# Fitting an antibody Fv to a thermonuclease surface

On the thermonuclease from Aliiroseovarius, the antibody covers a surface of strands and adjoining loops, where lysines and arginines lie among exposed tyrosines and acidic side chains.

Target sequence: MDTNLVIYCGLTLLIFYTLAERIAPVPRVNEIDGCRLGYVYDGDTVELKCPDRKRTARLVGFDTPETKDPGCAAEKALGDRATARLRQIVDGASISFQHEGYDKFGRELVRMTADGRDVGDALISEGLAVRYDRGSRINWCKRLNG

Starting Fv: VH: QVQLVQSGAEVKKPGSSVKVSCKASGYTSSVNFIHWVRQAPGQGLEWIGYIDVPIGETEYNQKFKDKATITADESTNTAYMELSSLRSEDTAVYYCAREDEDDLYWGQGTLVTVSS VL: DIQMTQSPSTLSASVGDRVTITCSASSSTILVHWYQQKPGKAPKLLIYTVSKLESGVPARFSGSGSGTEFTLTISSLQPDDFATYYCHQDFYTPHTFGQGTKVEVK

Modelled complex:
């Protein structure tokens, strides 16, 4: 048995598996079409106002500190700043969304831009978020202790 | 750990109203929806509606739009559902359920009995 | 509104049997969940998002399906599994439940 072939087959299957997880099976529905930005719940979770119903979206590509159940005071303080900054960034901005799938509760997974800039990039550049693509979230309190 | 505790059983006369409470304790979340679901004796489950607690916005199953009013008091972590103009067919167990970012938690149910 | 229709309404089975319950949606949906309910208790989530097993639920439970047809399977029925089962969709409002399937002792 060719060891390189087994490794390639394994890597290929892993790549397909990870790609499949990003996009849940979805009926042909215009879930994001016609939706506009609504309420900002926190630095990475927003409301979408859609013609068919209200939806909740999780912003992908970054992670922000928790505001409601933080592990420490520093986490809450930074999370509150991230939330306030996101509200400021989107205020009066031209907003667009790129749909990337659904999570456990059917929330939209979206990449959001404001005036042509990814909001995750903006928050990261200001120290309010970290890059996050999947997997375990960081421990903000360990990162912020010092 | 999240716990939802509902108010106790009620016996009501037709034409009256009842207000069922649902108090959450434990972990809180920036995403916090409280759903109400009913189950008539020997019947299945029916979704009544929800409140998006941070925003205060509600959505109702059209069947219950003129029957139920869902409210919440974020300062006490308590949601309420008021049922108006009670009829015998409103006799049911009423459940609240909390949807947050990761999980769904159910209250223990409140039996509302409507009889003369 | 999306109507969820379960089949069968009642199912008589013995311990060790493979049990299959189906749920048909009147139009396509993606968020179908399965609940178990015993008398006097709140519903208990078993399977979420069609096929994902809830934490603490035995591996004999599984879910599958897509579009309008969804299935809950119990691979080897245990005494604790005699209960009523509901499918549920919550992607579209109003959220809707199937009418239930009672699994009872043969």
């Amino acid at each position: 048995m060719d060891t390189n072939l087994v490794i390639y087959c394994g890597l290929t299957l892993l790549i397909f598996y990870t790609l499949a997880e990003r996009i849940a099976p979805v009926p042909r529905v215009n879930e994001i079409d016609g939706c506009r930005l609504g309420y900002v719940y926190d630095g990475d979770t927003v409301e979408l106002k859609c013609p068919d119903r209200k939806r909740t979206a999780r912003l992908v590509g970054f992670d922000t500190p928790e505001t409601k159940d933080p592990g420490c005071a520093a986490e809450k303080a930074l999370g509150d700043r991230a939330t306030a900054r996101l509200r400021q960034i989107v205020d009066g901005a031209s907003i667009s969304f790129q749909h990337e799938g659904y999570d456990k509760f059917g929330r939209e997974l979206v990449r959001m831009t404001a005036d042509g800039r990814d909001v995750g990039d903006a928050l990261i550049s200001e120290g309010l978020a970290v890059r996050y693509d999947r997997g375990s979230r960081i421990n903000w309190c360990k990162r912020l202790n010092g | 750990q999240v716990q939802l505790v509902q108010s106790g059983a009620e016996v009501k006369k037709p034409g009256s109203s009842v207000k069922v409470s649902c108090k959450a304790s434990g972990y809180t979340s920036s995403v916090n929806f409280i759903h109400w679901v009913r189950q008539a004796p020997g019947q299945g489950l029916e979704w009544i509606g929800y409140i998006d607690v941070p925003i205060g916005e509600t959505e109702y199953n059209q069947k219950f739009k003129d029957k139920a009013t869902i409210t919440a008091d974020e300062s006490t972590n308590t949601a309420y559902m008021e049922l108006s103009s009670l009829r015998s067919e409103d006799t049911a167990v009423y459940y609240c359920a909390r949807e947050d970012e990761d999980d769904l938690y159910w209250g223990q149910g409140t039996l509302v009995t409507v009889s003369s | 509104d999306i109507q969820m229709t379960q089949s069968p309404s009642t199912l008589s089975a013995s311990v060790g049997d493979r049990v299959t319950i189906t749920c048909s949606a009147s139009s396509s949906t993606i968020l179908v969940h399965w609940y178990q309910q015993k008398p006097g208790k709140a519903p208990k989530l078993l399977i979420y998002t069609v096929s994902k097993l809830e934490s603490g639920v035995p591996a004999r439970f599984s879910g599958s399906g897509s579009g309008t047809e969804f299935t809950l399977t119990i691979s080897s029925l245990q005494p604790d599994d005699f209960a009523t089962y509901y499918c549920h969709q919550d992607f579209y409002t109003p959220h809707t439940f199937g009418q239930g399937t009672k699994v009872e002792v043969k």

Numbering runs sequentially along each chain, and binder residues are marked heavy or light. All structures and outcomes here come from prediction rather than measurement.

In the starting model, heavy CDR-H2 lies against target Y39, Y41 and K54, while the acidic CDR-H3 meets target K104 and R107. The light chain covers target Y102, K104 and G106.

## Heavy P54A and heavy I55P

Predicted binding after heavy P54A and I55P is better than that of the starting design. The proline moves one place along CDR-H2. Heavy A54 touches target Y39 as well as Y41, while heavy P55 keeps only the isoleucine's contact with Y39.

Heavy S30 and V31 gain packing against target Y41, although CDR-H3 loses a salt bridge and hydrogen bonds to target R107. Closer seating around the tyrosines may outweigh that loss. Both changes are carried forward, their separate contributions unknown.

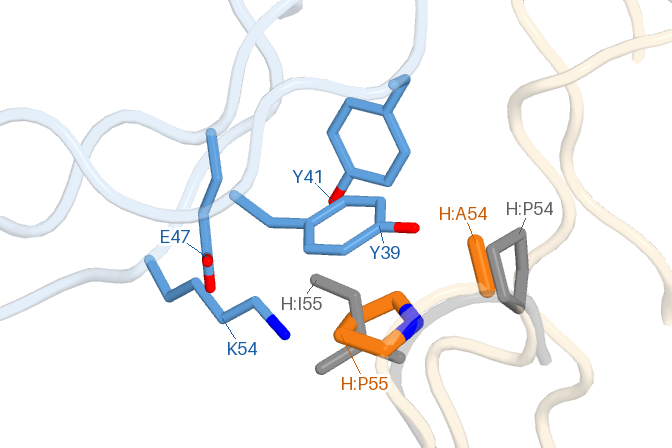
Heavy P54A and I55P, with old side chains in gray, new ones in orange, and target Y39, Y41, E47 and K54 in blue. In every panel, a dashed line is a polar contact in that particular model; the description keeps to bonds found in a majority of the models.

## Heavy V31F

Heavy V31F reduces predicted binding. The CDR-H1 valine rests on target Y41 and T56, and phenylalanine reaches T45 and R107 as well. However, heavy S30 loses its packing with target Y41, and heavy F33 with target T56. The ring seems to win its contacts at its neighbours' expense, and valine stays.

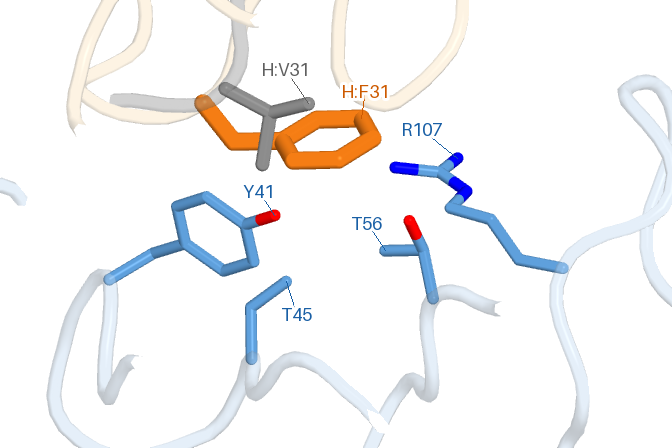
Heavy V31F beside target Y41, T45, T56 and R107.

## Heavy D103S and light E54D

Compared with the best design so far, the mutant carrying heavy D103S and light E54D shows essentially unchanged predicted affinity. Heavy position 103 only grazes target F105 with either side chain. Light D54, though shorter than glutamate, keeps the salt bridge to target K104. Neither change is adopted.

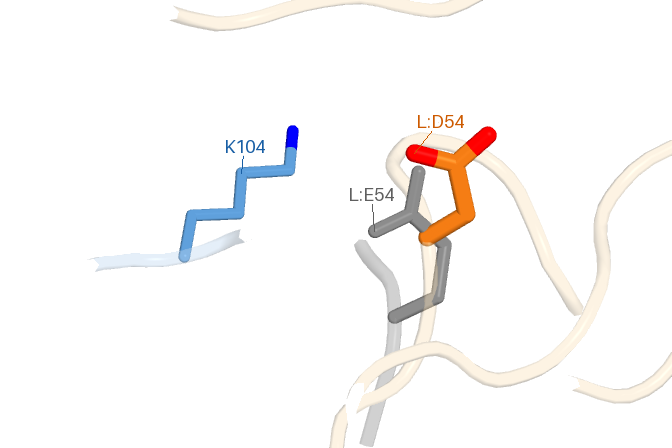
Light E54D beside target K104.

## Heavy S29E and heavy D103Y

Heavy S29E with D103Y is harmful to modelled binding. Heavy position 29 still only brushes target K68, and heavy Y103 finds no steady partner where aspartate skims target F105.

These marginal contacts explain little. The cost may be indirect, since heavy F33 leaves target T56 and light D90 loses its backbone hydrogen bond to target R55. The pair is dropped.

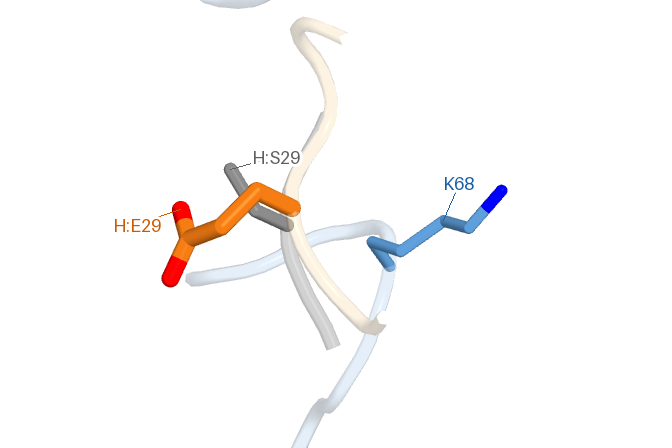
Heavy S29E near target K68.

## Heavy F33L and heavy D103K

Predicted binding after heavy F33L and D103K is far worse than that of the best design so far. Beforehand, heavy F33 lies against target K54 and T56, and heavy D103 sits at the edge of target F105. The mutant cannot be placed reliably, so its contacts are unknown.

Reversing a charge in a loop near target K104 and R107 could cause repulsion, or leucine could fit poorly. The two effects cannot be separated, and neither change is kept.

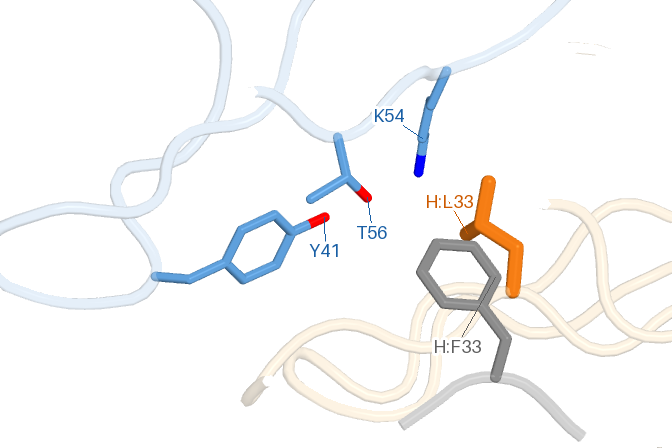
Heavy F33L with target Y41, K54 and T56.

## Heavy S30H and light F91D

The net effect of heavy S30H and light F91D is to weaken predicted binding. Histidine trades serine's hydrogen bond with target D42 for one with T67 and also reaches K68. In CDR-L3, aspartate forms a salt bridge to target R55 but gives up the ring's packing on target R53 and Y102.

An ion pair, which must shed water to form, may not repay that packing, though either change could be responsible. Both are discarded.

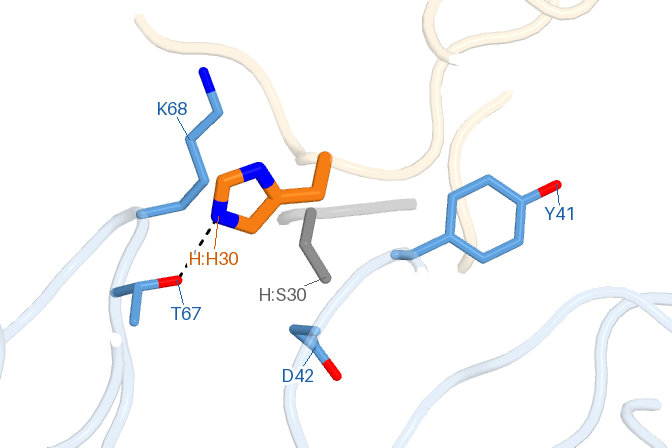
Heavy S30H among target Y41, D42, T67 and K68.

## Heavy D103M and light F91I

Against the best design so far, the mutant with heavy D103M and light F91I shows a loss of computed affinity. Methionine, like aspartate, hardly meets target F105. Light I91 keeps target Y102 but leaves R53 to light Y92, while light I30 and L31 lose target Y102 and G106, respectively.

This suggests that light F91 helps seat the neighbouring CDR-L1, although the change is not tested alone. Neither is retained.

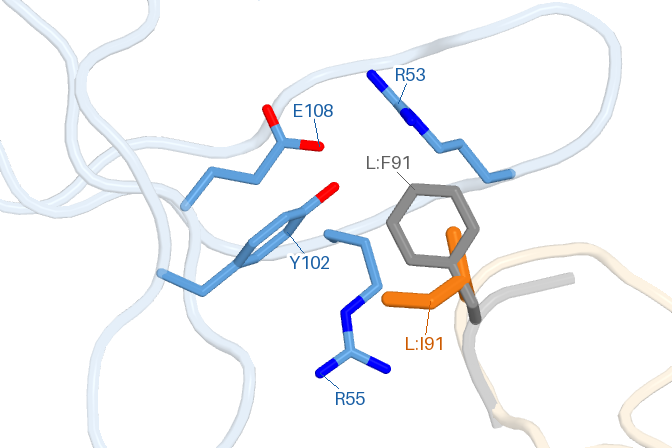
Light F91I with target R53, R55, Y102 and E108.

## Light L31F and light K52N

Light L31F with K52N is beneficial to predicted binding. Where leucine touches only target G106, phenylalanine also covers Y102. Light K52 has no steady partner, whereas asparagine hydrogen-bonds to the backbone of target K104. Light T49 gains packing on target K104 and F105, and heavy D102 pairs with target R107.

Broader aromatic contact and less positive charge beside a basic loop could both help. The changes go forward together.

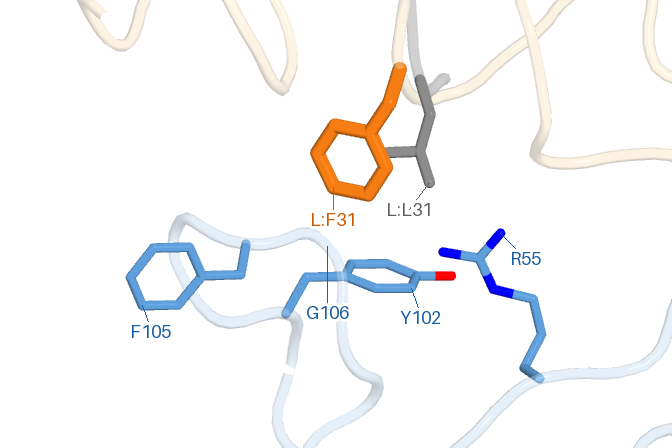
Light L31F beside target R55, Y102, F105 and G106.

## Heavy P55Y

Modelled binding after heavy P55Y is far worse than that of the best design so far. Tyrosine keeps proline's contact with target Y39 and adds hydrogen bonds to target E47 and K54. Elsewhere, heavy S30 loses packing with target D42, and light T49 with target F105.

These contacts do not explain so large a drop. Proline's restricted backbone may maintain a useful CDR-H2 shape, and it stays.

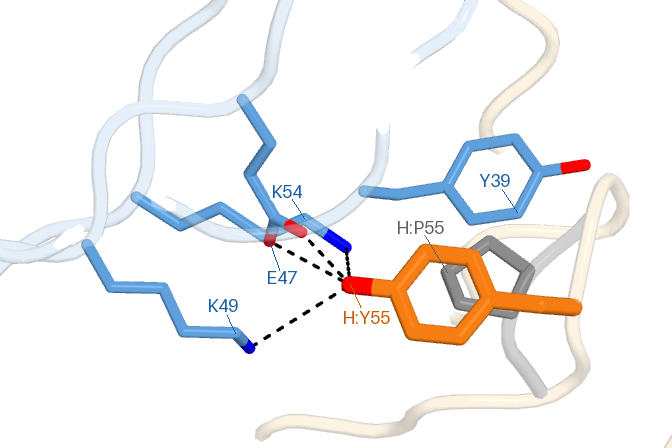
Heavy P55Y, with the old binder laid onto the new pose, beside target Y39, E47, K49 and K54.

## Heavy E101D

Heavy E101D leaves predicted binding much as it is. The shorter acid still packs and forms a salt bridge with target R107, but loses glutamate's hydrogen bond to target T45. The bridge from heavy D102 to target R107 also goes, apparently at little cost. Glutamate remains.

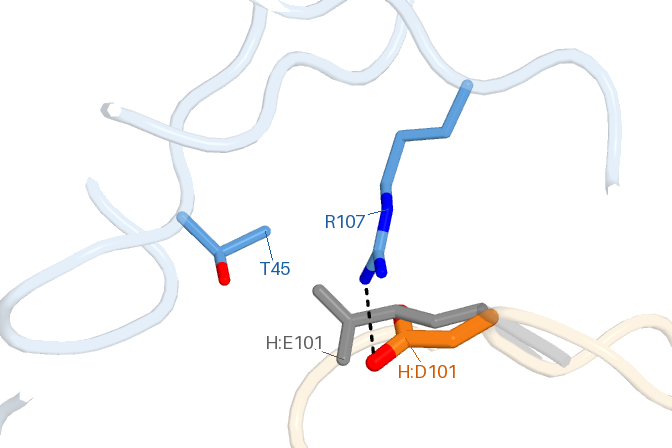
Heavy E101D with target T45 and R107.

## Light I30L and light Y92F

Relative to the best design so far, the mutant carrying light I30L and Y92F shows no clear shift in expected affinity. Leucine preserves the packing on target Y102, and phenylalanine that on target D52, so the tyrosine hydroxyl appears dispensable. The pair is not taken forward.

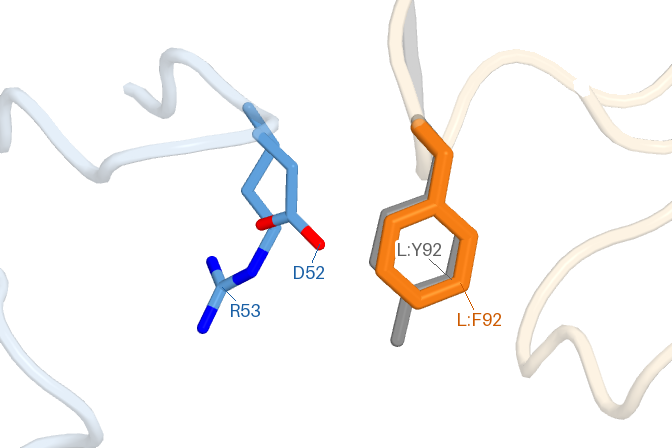
Light Y92F beside target D52 and R53.

## Heavy F33I

Heavy F33I is favorable for computed binding. Isoleucine keeps the ring's contact with target K54 but not T56. Heavy V31 also leaves target T56, heavy A54 leaves target Y41, and heavy D102 loses its salt bridge to target R107.

Lost contacts do not account for a gain, though a compact, branched side chain may sit more easily against the lysine's hydrocarbon stem. The change is kept. It also shows that losing the aromatic ring cannot alone explain the earlier heavy F33L and D103K result.

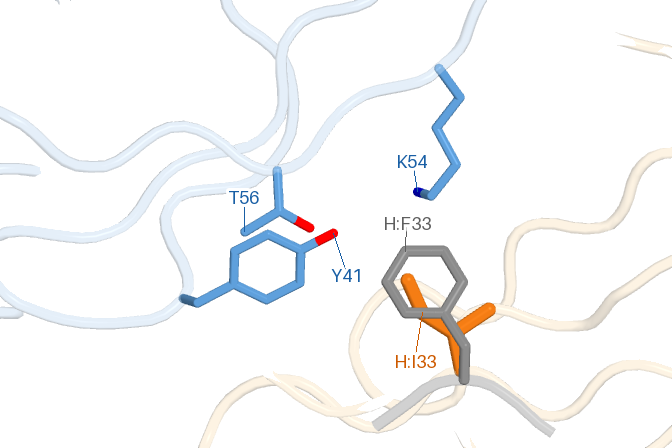
Heavy F33I with target Y41, K54 and T56.

## Light I30S and light T93N

Predicted binding after light I30S and T93N is worse than that of the best design so far. Serine loses isoleucine's packing on target Y102 and merely skims target P25. Light N93 keeps the backbone-to-backbone hydrogen bond with target D52, while heavy Y27 comes away from target D69. Reduced nonpolar cover of target Y102 is a plausible cause, and both changes are dropped.

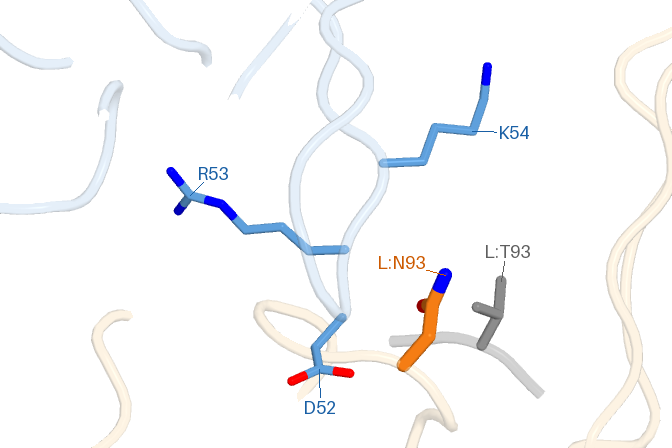
Light T93N near target D52, R53 and K54.

## Heavy E57R and light F91W

Together, heavy E57R and light F91W reduce predicted binding. Heavy E57 forms salt bridges to target K49 and K54 despite lying near E47. Arginine pairs with target E47 instead, forfeiting those bridges and bringing positive charge close to K49.

Tryptophan retains phenylalanine's contacts with target R53, R55 and Y102. The charge reversal therefore seems the likelier cause, though added bulk may contribute. Neither change is kept.

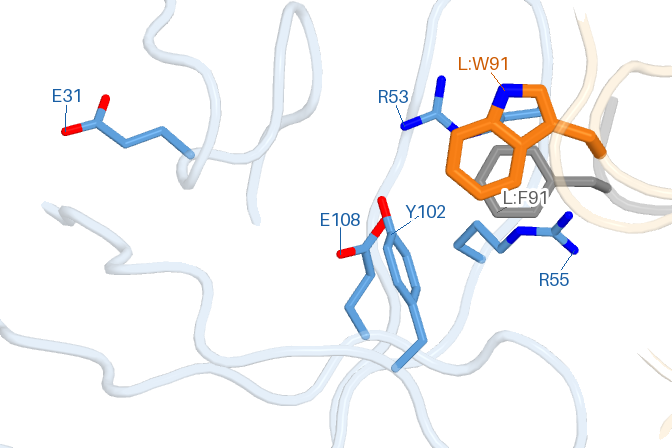
Light F91W among target E31, R53, R55, Y102 and E108.

## The resulting design and what the target favors

The best design overall carries heavy F33I, P54A and I55P with light L31F and K52N. It is predicted to bind far better than the start, with a confidently modelled interface.

Final Fv: VH: QVQLVQSGAEVKKPGSSVKVSCKASGYTSSVNIIHWVRQAPGQGLEWIGYIDVAPGETEYNQKFKDKATITADESTNTAYMELSSLRSEDTAVYYCAREDEDDLYWGQGTLVTVSS VL: DIQMTQSPSTLSASVGDRVTITCSASSSTIFVHWYQQKPGKAPKLLIYTVSNLESGVPARFSGSGSGTEFTLTISSLQPDDFATYYCHQDFYTPHTFGQGTKVEVK

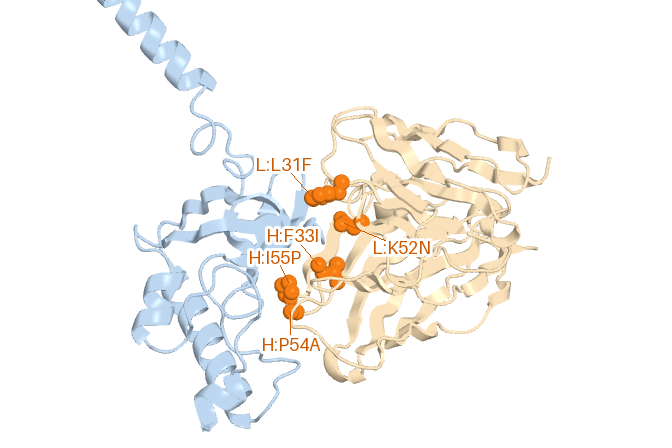
The whole final complex, with the target pale blue, the binder pale orange, and side chains that differ from the start as orange spheres.

Around target Y39, Y41 and K54, the predictions favor compact side chains: valine at heavy 31, isoleucine at heavy 33, and alanine followed by proline at heavy 54 and 55. Heavy S30 supplies a hydrogen bond to target D42. Acids suit the basic residues, with heavy D52 and E57 facing target K54, and either acid at heavy 101 facing target R107.

Around target Y102, they favor nonpolar cover: isoleucine or leucine at light 30 and phenylalanine at light 31 and 91. Neutral, polar light N52 accompanies these near target K104. All these light-chain preferences are inferred from paired changes.

The predictions argue against large rings at heavy 31 and 55. Less certainly, they disfavor positive charge at heavy 57 or 103, and small polar or acidic replacements for the side chains that cover target Y102.